Interviewer: A methionine on one of the target's helices sits against two aromatic side chains of the starting nanobody. The target is the cellobiose-specific IIB component of a PTS system, from the Terrabacteria group.

Target sequence: MKLLLACAAGMSTSILVKKINDAALDEGIEIAVQAVPVTEALEIGNAWDVVLLGPQVAFKLKQFQETLNVPVAVIPSMDYARGDGEAVLEFAHEMYNDSK

Starting nanobody: QVQLQESGGGLVMTGGSLRLSCAVSGRIDDSYSMAWFRQAPGKEREFVSGMRLGSGRTYSADSVKDRFTISRDKTKNTVYLQMNSLKPEDTAVYYCAALSRRLGGDFGVPEGMAYWGQGTQVTVSS

Modelled complex:
């Protein structure tokens, strides 16, 4: 699964990217995860399987859903604030499976 | 459209138990998350417990995590909140709420939920 994270500040999501990768390794799931600024995510998002927006850019959701052909959702602030890589991985995997 | 109806509220003594029900009508799929919120007089609405319907992952506020349990009956399209060891500070109107990840919003934040029930009163007396 190719997971793209879109955020306003890439530094804070790099920690979350690491935690998602750690959770995937622990579960034996193959994943590619990258975090980019929200403007870049809109440009490249169709090359990915799932796009997740950070809660700080949640207002962009409709624009992403109208522009991209892949599933787009907002990371719950509860999971984002805790840096819960397992919860975010599970959330993205549900979206990926639902989109097939 | 999704419609939510709470039931099971009432008056109970300290230390007692209640089970709240949230009946869901309309189309609900695995993209949805369900949550219970409560609002005591003069206070803001606060998150109590929630569940992602796809994975079954549950969430609980620290103040209730050892006493309240969220569950779901898929066949009845109903979500429950089992409340044990009730205290006077649990007195509030309890609301069921729903959010699909497709609609945006923010699960667990009152302003981020998409659908609300009308609420059911829980009163815990000493």
């Amino acid at each position: 699964m190719k997971l793209l994270l879109a955020c306003a500040a890439g530094m804070s999501t790099s920690i979350l990217v690491k935690k998602i990768n750690d959770a995937a390794l622990d579960e034996g799931i193959e994943i590619a995860v990258q975090a980019v600024p929200v403007t870049e995510a809109l440009e490249i998002g169709n090359a990915w399987d799932v796009v997740l927006l950070g809660p700080q850019v949640a207002f962009k959701l409709k624009q992403f859903q109208e522009t991209l052909n892949v599933p787009v959702a907002v990371i719950p602030s509860m999971d984002y604030a805790r840096g819960d890589g397992e919860a975010v991985l599970e959330f993205a995997h549900e979206m990926y499976n639902d989109s097939k | 459209q999704v419609q939510l109806q709470e039931s099971g509220g009432g008056l109970v003594m300290t230390g007692g138990s209640l089970r709240l029900s949230c009946a869901v009508s309309g189309r609900i799929d695995d993209s949805y998350s369900m949550a219970w919120f409560r609002q005591a007089p003069g206070k803001e609405r606060e998150f109590v417990s929630g569940m992602r319907l796809g994975s079954g992952r549950t969430y609980s506020a620290d103040s209730v995590k050892d006493r309240f349990t969220i569950s779901r009956d898929k066949t009845k399209n109903t979500v429950y909140l089992q409340m044990n060891s009730l205290k006077p500070e649990d007195t509030a109107v309890y609301y069921c709420a729903a959010l699909s990840r497709r609609l945006g919003g923010d699960f667990g934040v009152p302003e981020g939920m998409a659908y609300w029930g009308q609420g059911t009163q829980v009163t815990v007396s000493s």

Numbering runs sequentially along each chain, without an antibody scheme. What holds the two together?

Designer: Every structure and outcome here is computed, with no binding measurements behind it. That methionine, target M78, meets binder F47 and Y59. In CDR2, R52 and R57 pair with acidic target residues, while CDR3 reaches from target S77 across to D98.

Interviewer: What do R101I and R102K do in CDR3?

Designer: Predicted binding is about unchanged, so the reference, our best design so far, stays. Both salt bridges to target D98 go, but I101 still packs against target F91 and M95, and new backbone hydrogen bonds nearby may compensate.

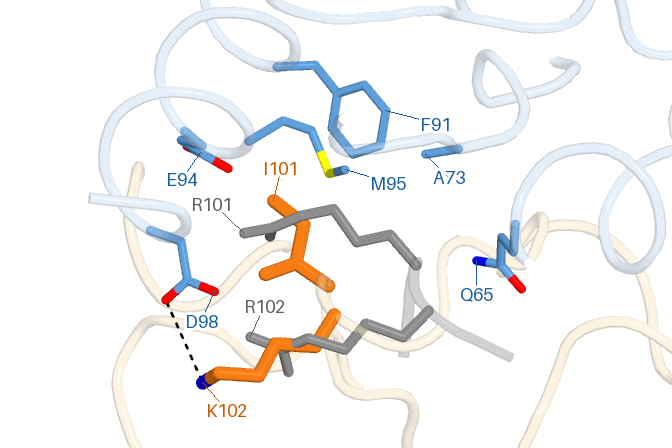
R101I and R102K near target F91, M95 and D98, with old side chains gray, new ones orange and target residues blue. Only one of the repeated predictions is pictured each time, with dashes for its possible hydrogen bonds; the text counts only contacts that most of the models share.

Interviewer: And L103G with G112N, in the same loop?

Designer: The predicted effect is positive, and this candidate becomes the reference. L103 only grazed target L61, whereas G103 hydrogen-bonds through its backbone to target Q65, and binder G104 gains a backbone bond to target V74. Glycine may let the loop settle against that strand. Position 112 has no lasting contact either way, but neither edit is isolated.

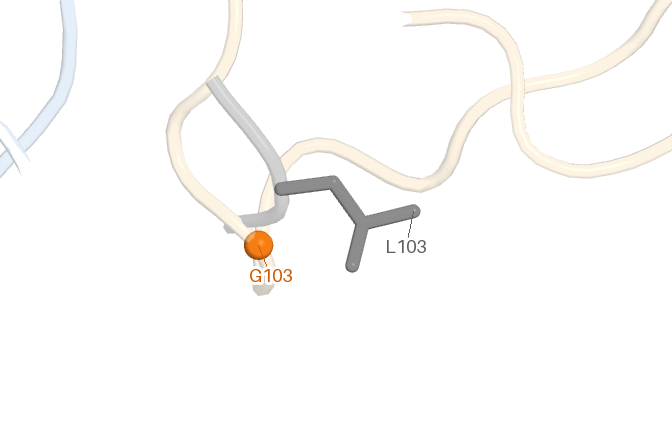
L103G, with no target residue close enough to draw.

Interviewer: What about R101S?

Designer: It is expected to hurt badly. Arginine lay along target F91, E94 and M95, forming salt bridges with E94 and D98. Serine manages only a hydrogen bond to D98 and is probably too short to cover this helix.

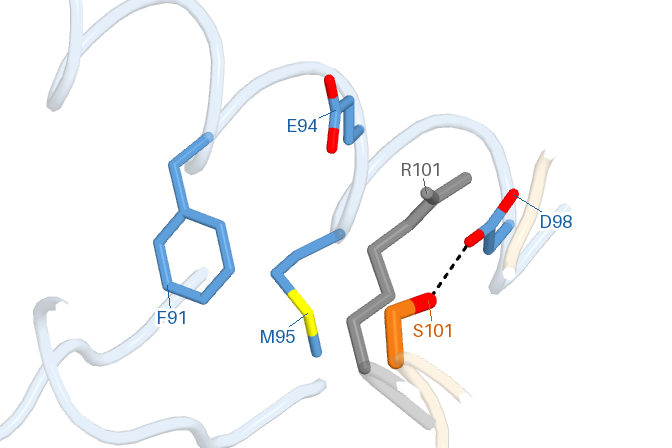
R101S beside target F91, E94, M95 and D98.

Interviewer: Suppose R101L comes with S33N in CDR1?

Designer: The modelled interaction gets stronger, and both edits carry forward. Leucine gives up the salt bridges but packs against target E94, M95 and D98, suggesting that covering the helix can do instead of pairing charges. Position 33 makes no consistent contact, though it could contribute indirectly.

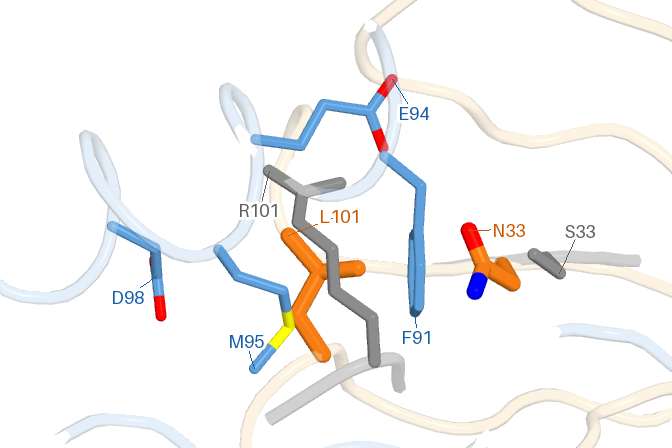
R101L and S33N, with target F91, E94, M95 and D98.

Interviewer: How do S31E in CDR1 and Y59F in CDR2 fare?

Designer: They are far inferior by the score, with no reliable placement of the binder. Phenylalanine lacks the hydroxyl with which Y59 bonded to target D79, and glutamate adds negative charge where S31 brushed target D98. Either could be responsible.

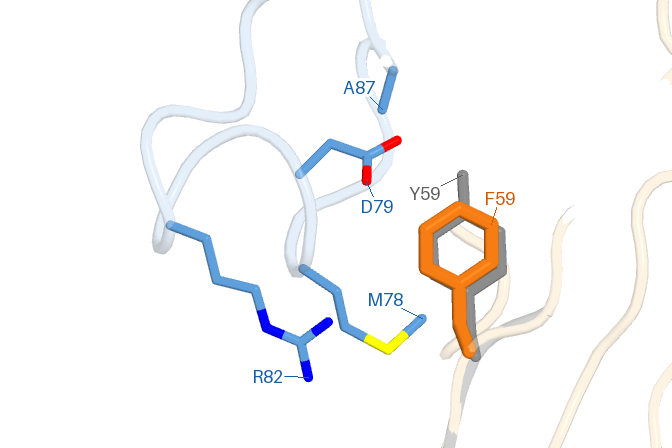
Y59F overlaid on the earlier pose, near target M78 and D79.

Interviewer: What happens with M113L in CDR3?

Designer: Predicted binding is much weaker, and the pose becomes uncertain. M113 had no stable contact with the target, so the contacts don't explain this. It might support the loop's shape.

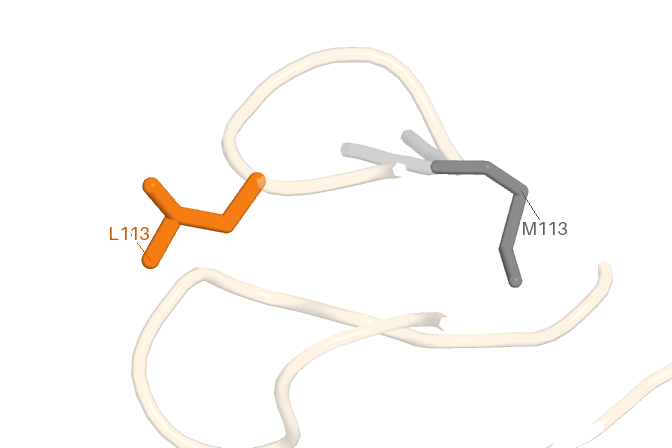
M113L overlaid on the earlier pose, with no target residue close enough to draw.

Interviewer: And R52G together with R102Y?

Designer: The predicted effect is strongly negative, and no dependable complex emerges. R52 formed a salt bridge with target D79, bonded to the A87 backbone and packed against F91, none of which glycine can replace. Tyrosine also removes the charge that paired R102 with target D98, so the blame can't be divided.

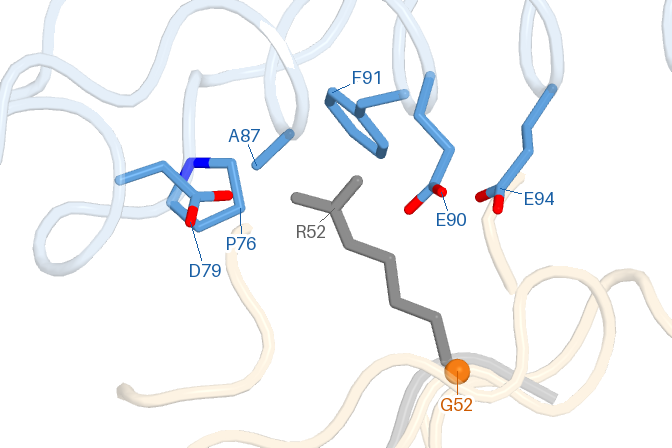
R52G overlaid on the earlier pose, near target D79, A87, E90 and F91.

Interviewer: What comes of Y59T and D106W?

Designer: The pair is expected to hurt greatly, leaving the binding mode unresolved. Threonine probably can't span target M78 and D79 as tyrosine did. In CDR3, D106 sat against target P76 and hydrogen-bonded to S77, including its backbone, a polar spot that tryptophan may fit poorly.

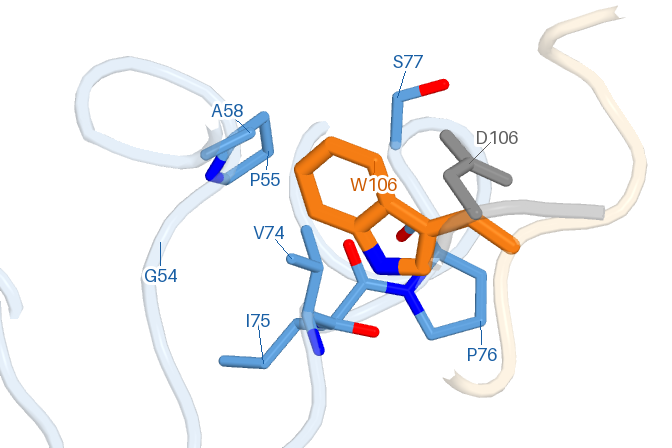
D106W overlaid on the earlier pose, near target P76 and S77.

Interviewer: How about R52S with G103L?

Designer: The modelled interaction gets much weaker, with no trustworthy pose. Serine has neither the charge nor the reach that R52 used at target D79 and F91. Leucine returns where glycine's backbone bonded to target Q65, and may disturb that approach.

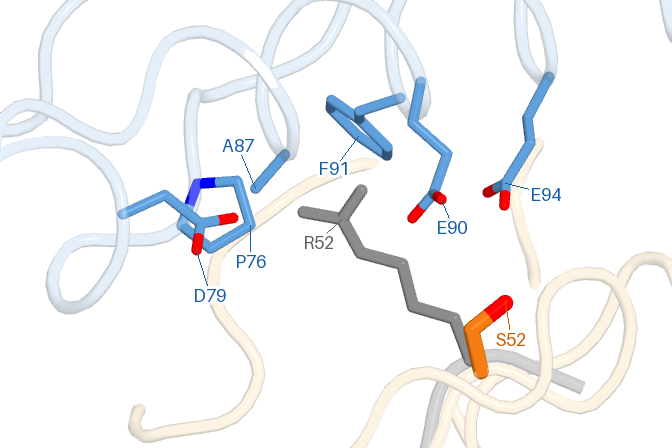
R52S overlaid on the earlier pose, near target D79, A87, E90 and F91.

Interviewer: And G104M alone?

Designer: That candidate is far inferior by the score and can't be placed with confidence. G104 bonded backbone to backbone with target V74. I infer that this needs either the close approach or the backbone angles that glycine allows.

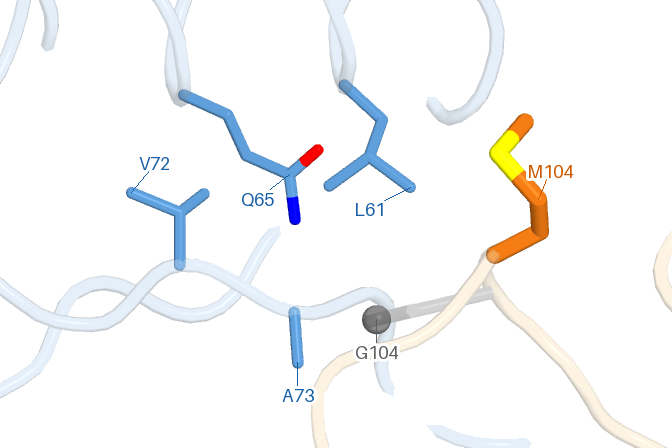
G104M overlaid on the earlier pose, near target L61, Q65, V72 and A73.

Interviewer: What does L101K do?

Designer: Predicted binding is far weaker. Lysine forms salt bridges with target E94 and D98, but leucine's packing, including that against M95, disappears. Hydrogen bonds from binder S55 to target E94 and binder R102 to target Q65 go too. Exposed charge pairs apparently can't replace the close fit.

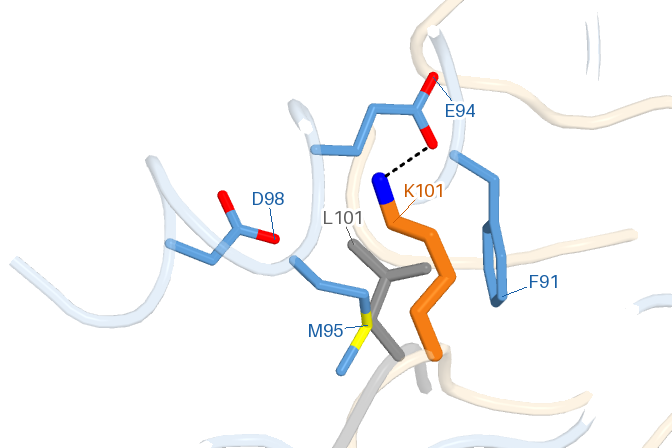
L101K beside target F91, E94, M95 and D98.

Interviewer: And Y59I combined with L101F?

Designer: The predicted effect is sharply negative. I59 still touches target M78 and reaches R82, but loses the hydrogen bond to D79. F101 keeps leucine's contacts and adds target F91. The missing bond is a plausible cause, although the larger ring might also shift CDR3, since binder R102 loses its bond to target Q65.

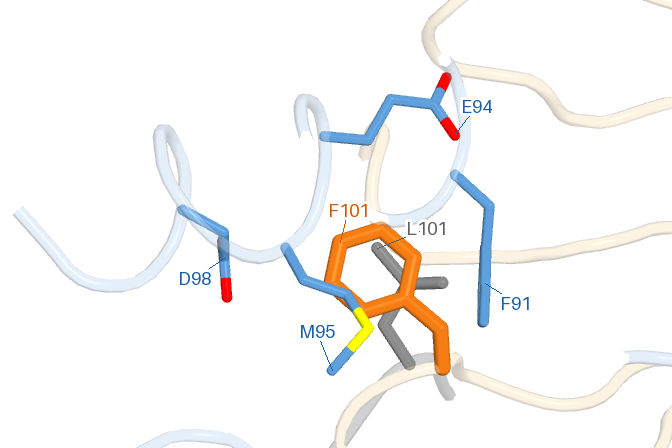
L101F beside target F91, E94, M95 and D98.

Interviewer: What about G108L in CDR3?

Designer: It is expected to help, and it joins the reference. Glycine had no regular contact here, while leucine packs against target P76 and M78, and binder D106 gains packing against target S77. Proline and methionine offer nonpolar surface, which probably suits leucine.

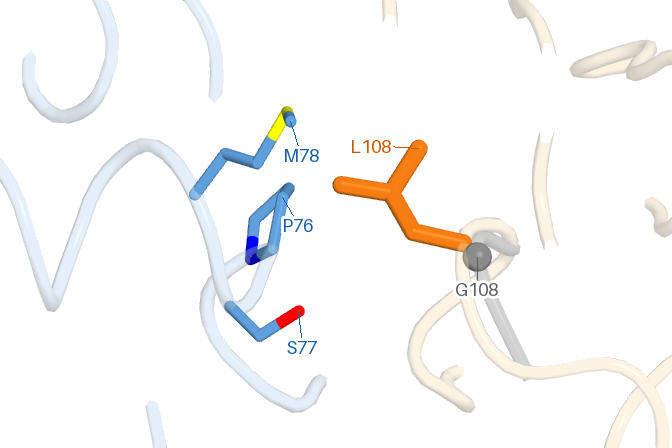
G108L beside target P76, S77 and M78.

Interviewer: How do G103V and G104N turn out?

Designer: The modelled interaction gets far weaker. The backbone bonds to target Q65 and V74 both vanish, and the new residues merely skim those two and L61. Side chains here seem to keep the loop from lying close.

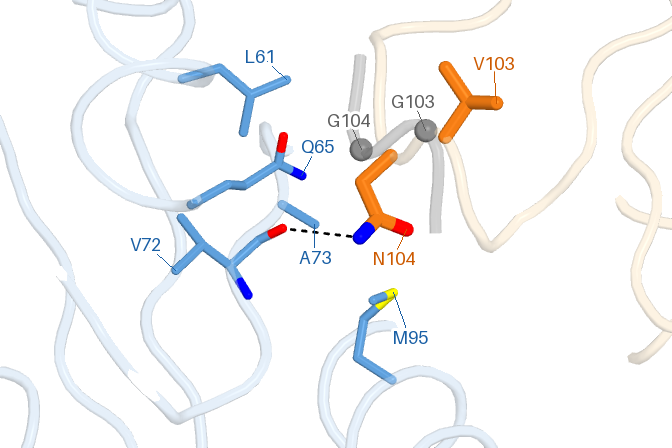
G103V and G104N near target L61, Q65, V72 and A73.

Interviewer: And R57F in CDR2?

Designer: It is far inferior by the score, with no credible pose. R57 rested against target A87 and formed a salt bridge with E90. A neutral ring can't make that pair and likely suits the acidic surroundings poorly.

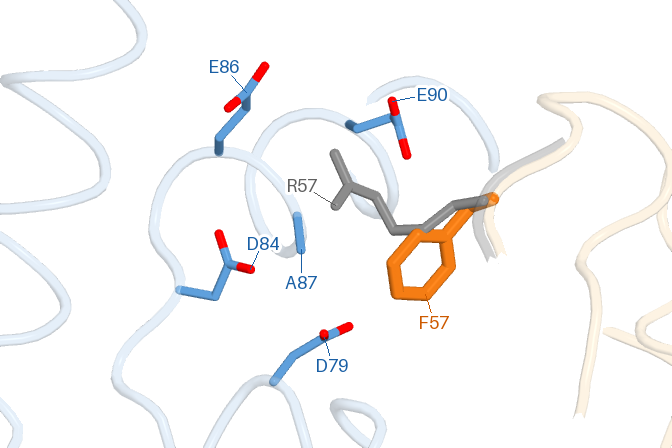
R57F overlaid on the earlier pose, near target D84, E86, A87 and E90.

Interviewer: What if R57M comes with L101E?

Designer: Predicted binding is much weaker. M57 touches target E90 without a salt bridge, and E101 trades leucine's packing for a likely repulsive position near target E94 and D98. Binder R52 also loses its bonds to target D79, A87 and E90. Both edits make the binder more negative against an acidic face.

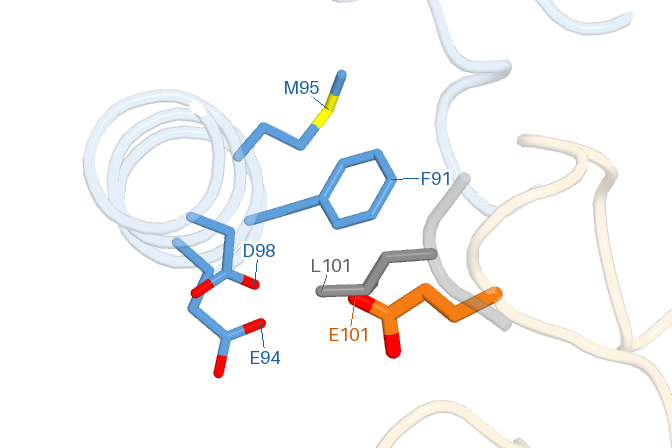
L101E beside target F91, E94, M95 and D98.

Interviewer: How does G104M fare alongside F107Y?

Designer: Together they are expected to hurt severely, and the binder's position is unclear. G104M, at the backbone link to target V74, was already damaging alone. That leaves little to learn about tyrosine at 107, where phenylalanine only brushed target P76.

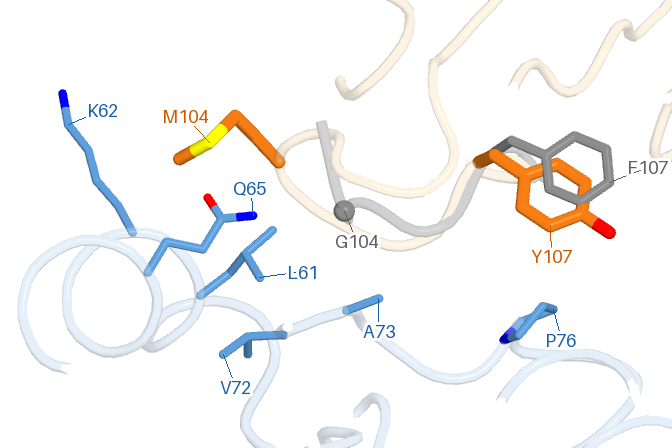
G104M and F107Y overlaid on the earlier pose, near target Q65, A73 and P76.

Interviewer: And F107R?

Designer: The predicted effect is heavily negative, again without a convincing pose. Losing a glancing contact with target P76 hardly explains that. The ring may brace CDR3, or a charge may be unwelcome there.

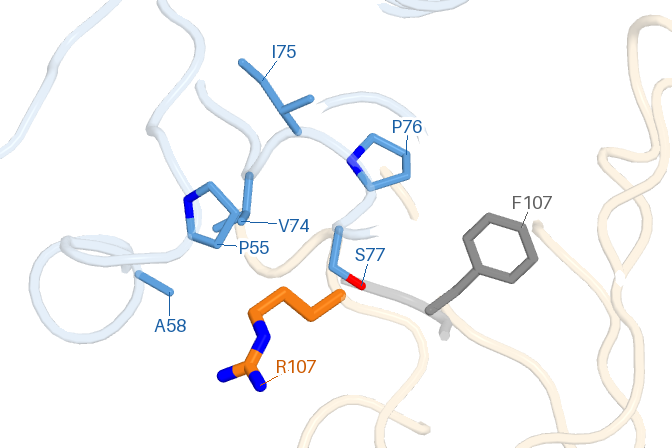
F107R overlaid on the earlier pose, near target V74, I75, P76 and S77.

Interviewer: Which design is best overall?

Designer: The one carrying S33N, R101L, L103G, G108L and G112N. It is far superior to the start by the score, and its predicted interface is confident.

Final nanobody: QVQLQESGGGLVMTGGSLRLSCAVSGRIDDSYNMAWFRQAPGKEREFVSGMRLGSGRTYSADSVKDRFTISRDKTKNTVYLQMNSLKPEDTAVYYCAALSLRGGGDFLVPENMAYWGQGTQVTVSS

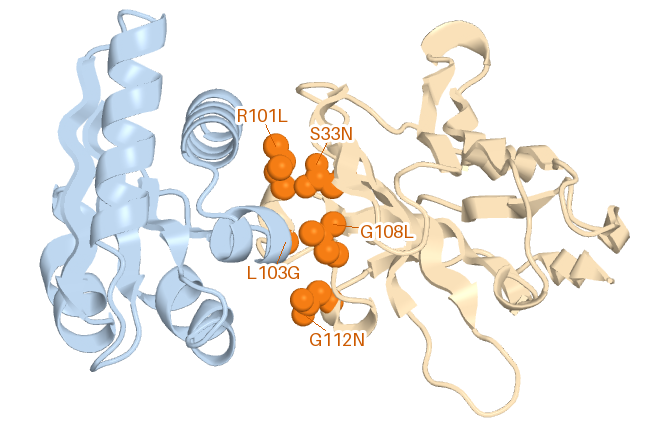
The whole final complex, with the target pale blue, the binder pale orange and side chains that differ from the start as orange spheres.

Interviewer: So what does this target want from a binder?

Designer: The predictions favor arginines at binder 52 and 57, facing the acidic target residues D79, E90 and E94, with S55 adding hydrogen bonds. They favor nonpolar cover for target M78 from F47, Y59 and L108, with the tyrosine also bonding to D79. In CDR3, they favor leucine at 101 against target M95, glycines at 103 and 104 for backbone bonds to target Q65 and V74, and aspartate at 106 for target S77.

They disfavor serine, lysine and probably glutamate at 101, bulk at the two glycines, and loss of the CDR2 arginines. Binder F107 and M113 also look worth keeping, even though they make little or no contact with the target.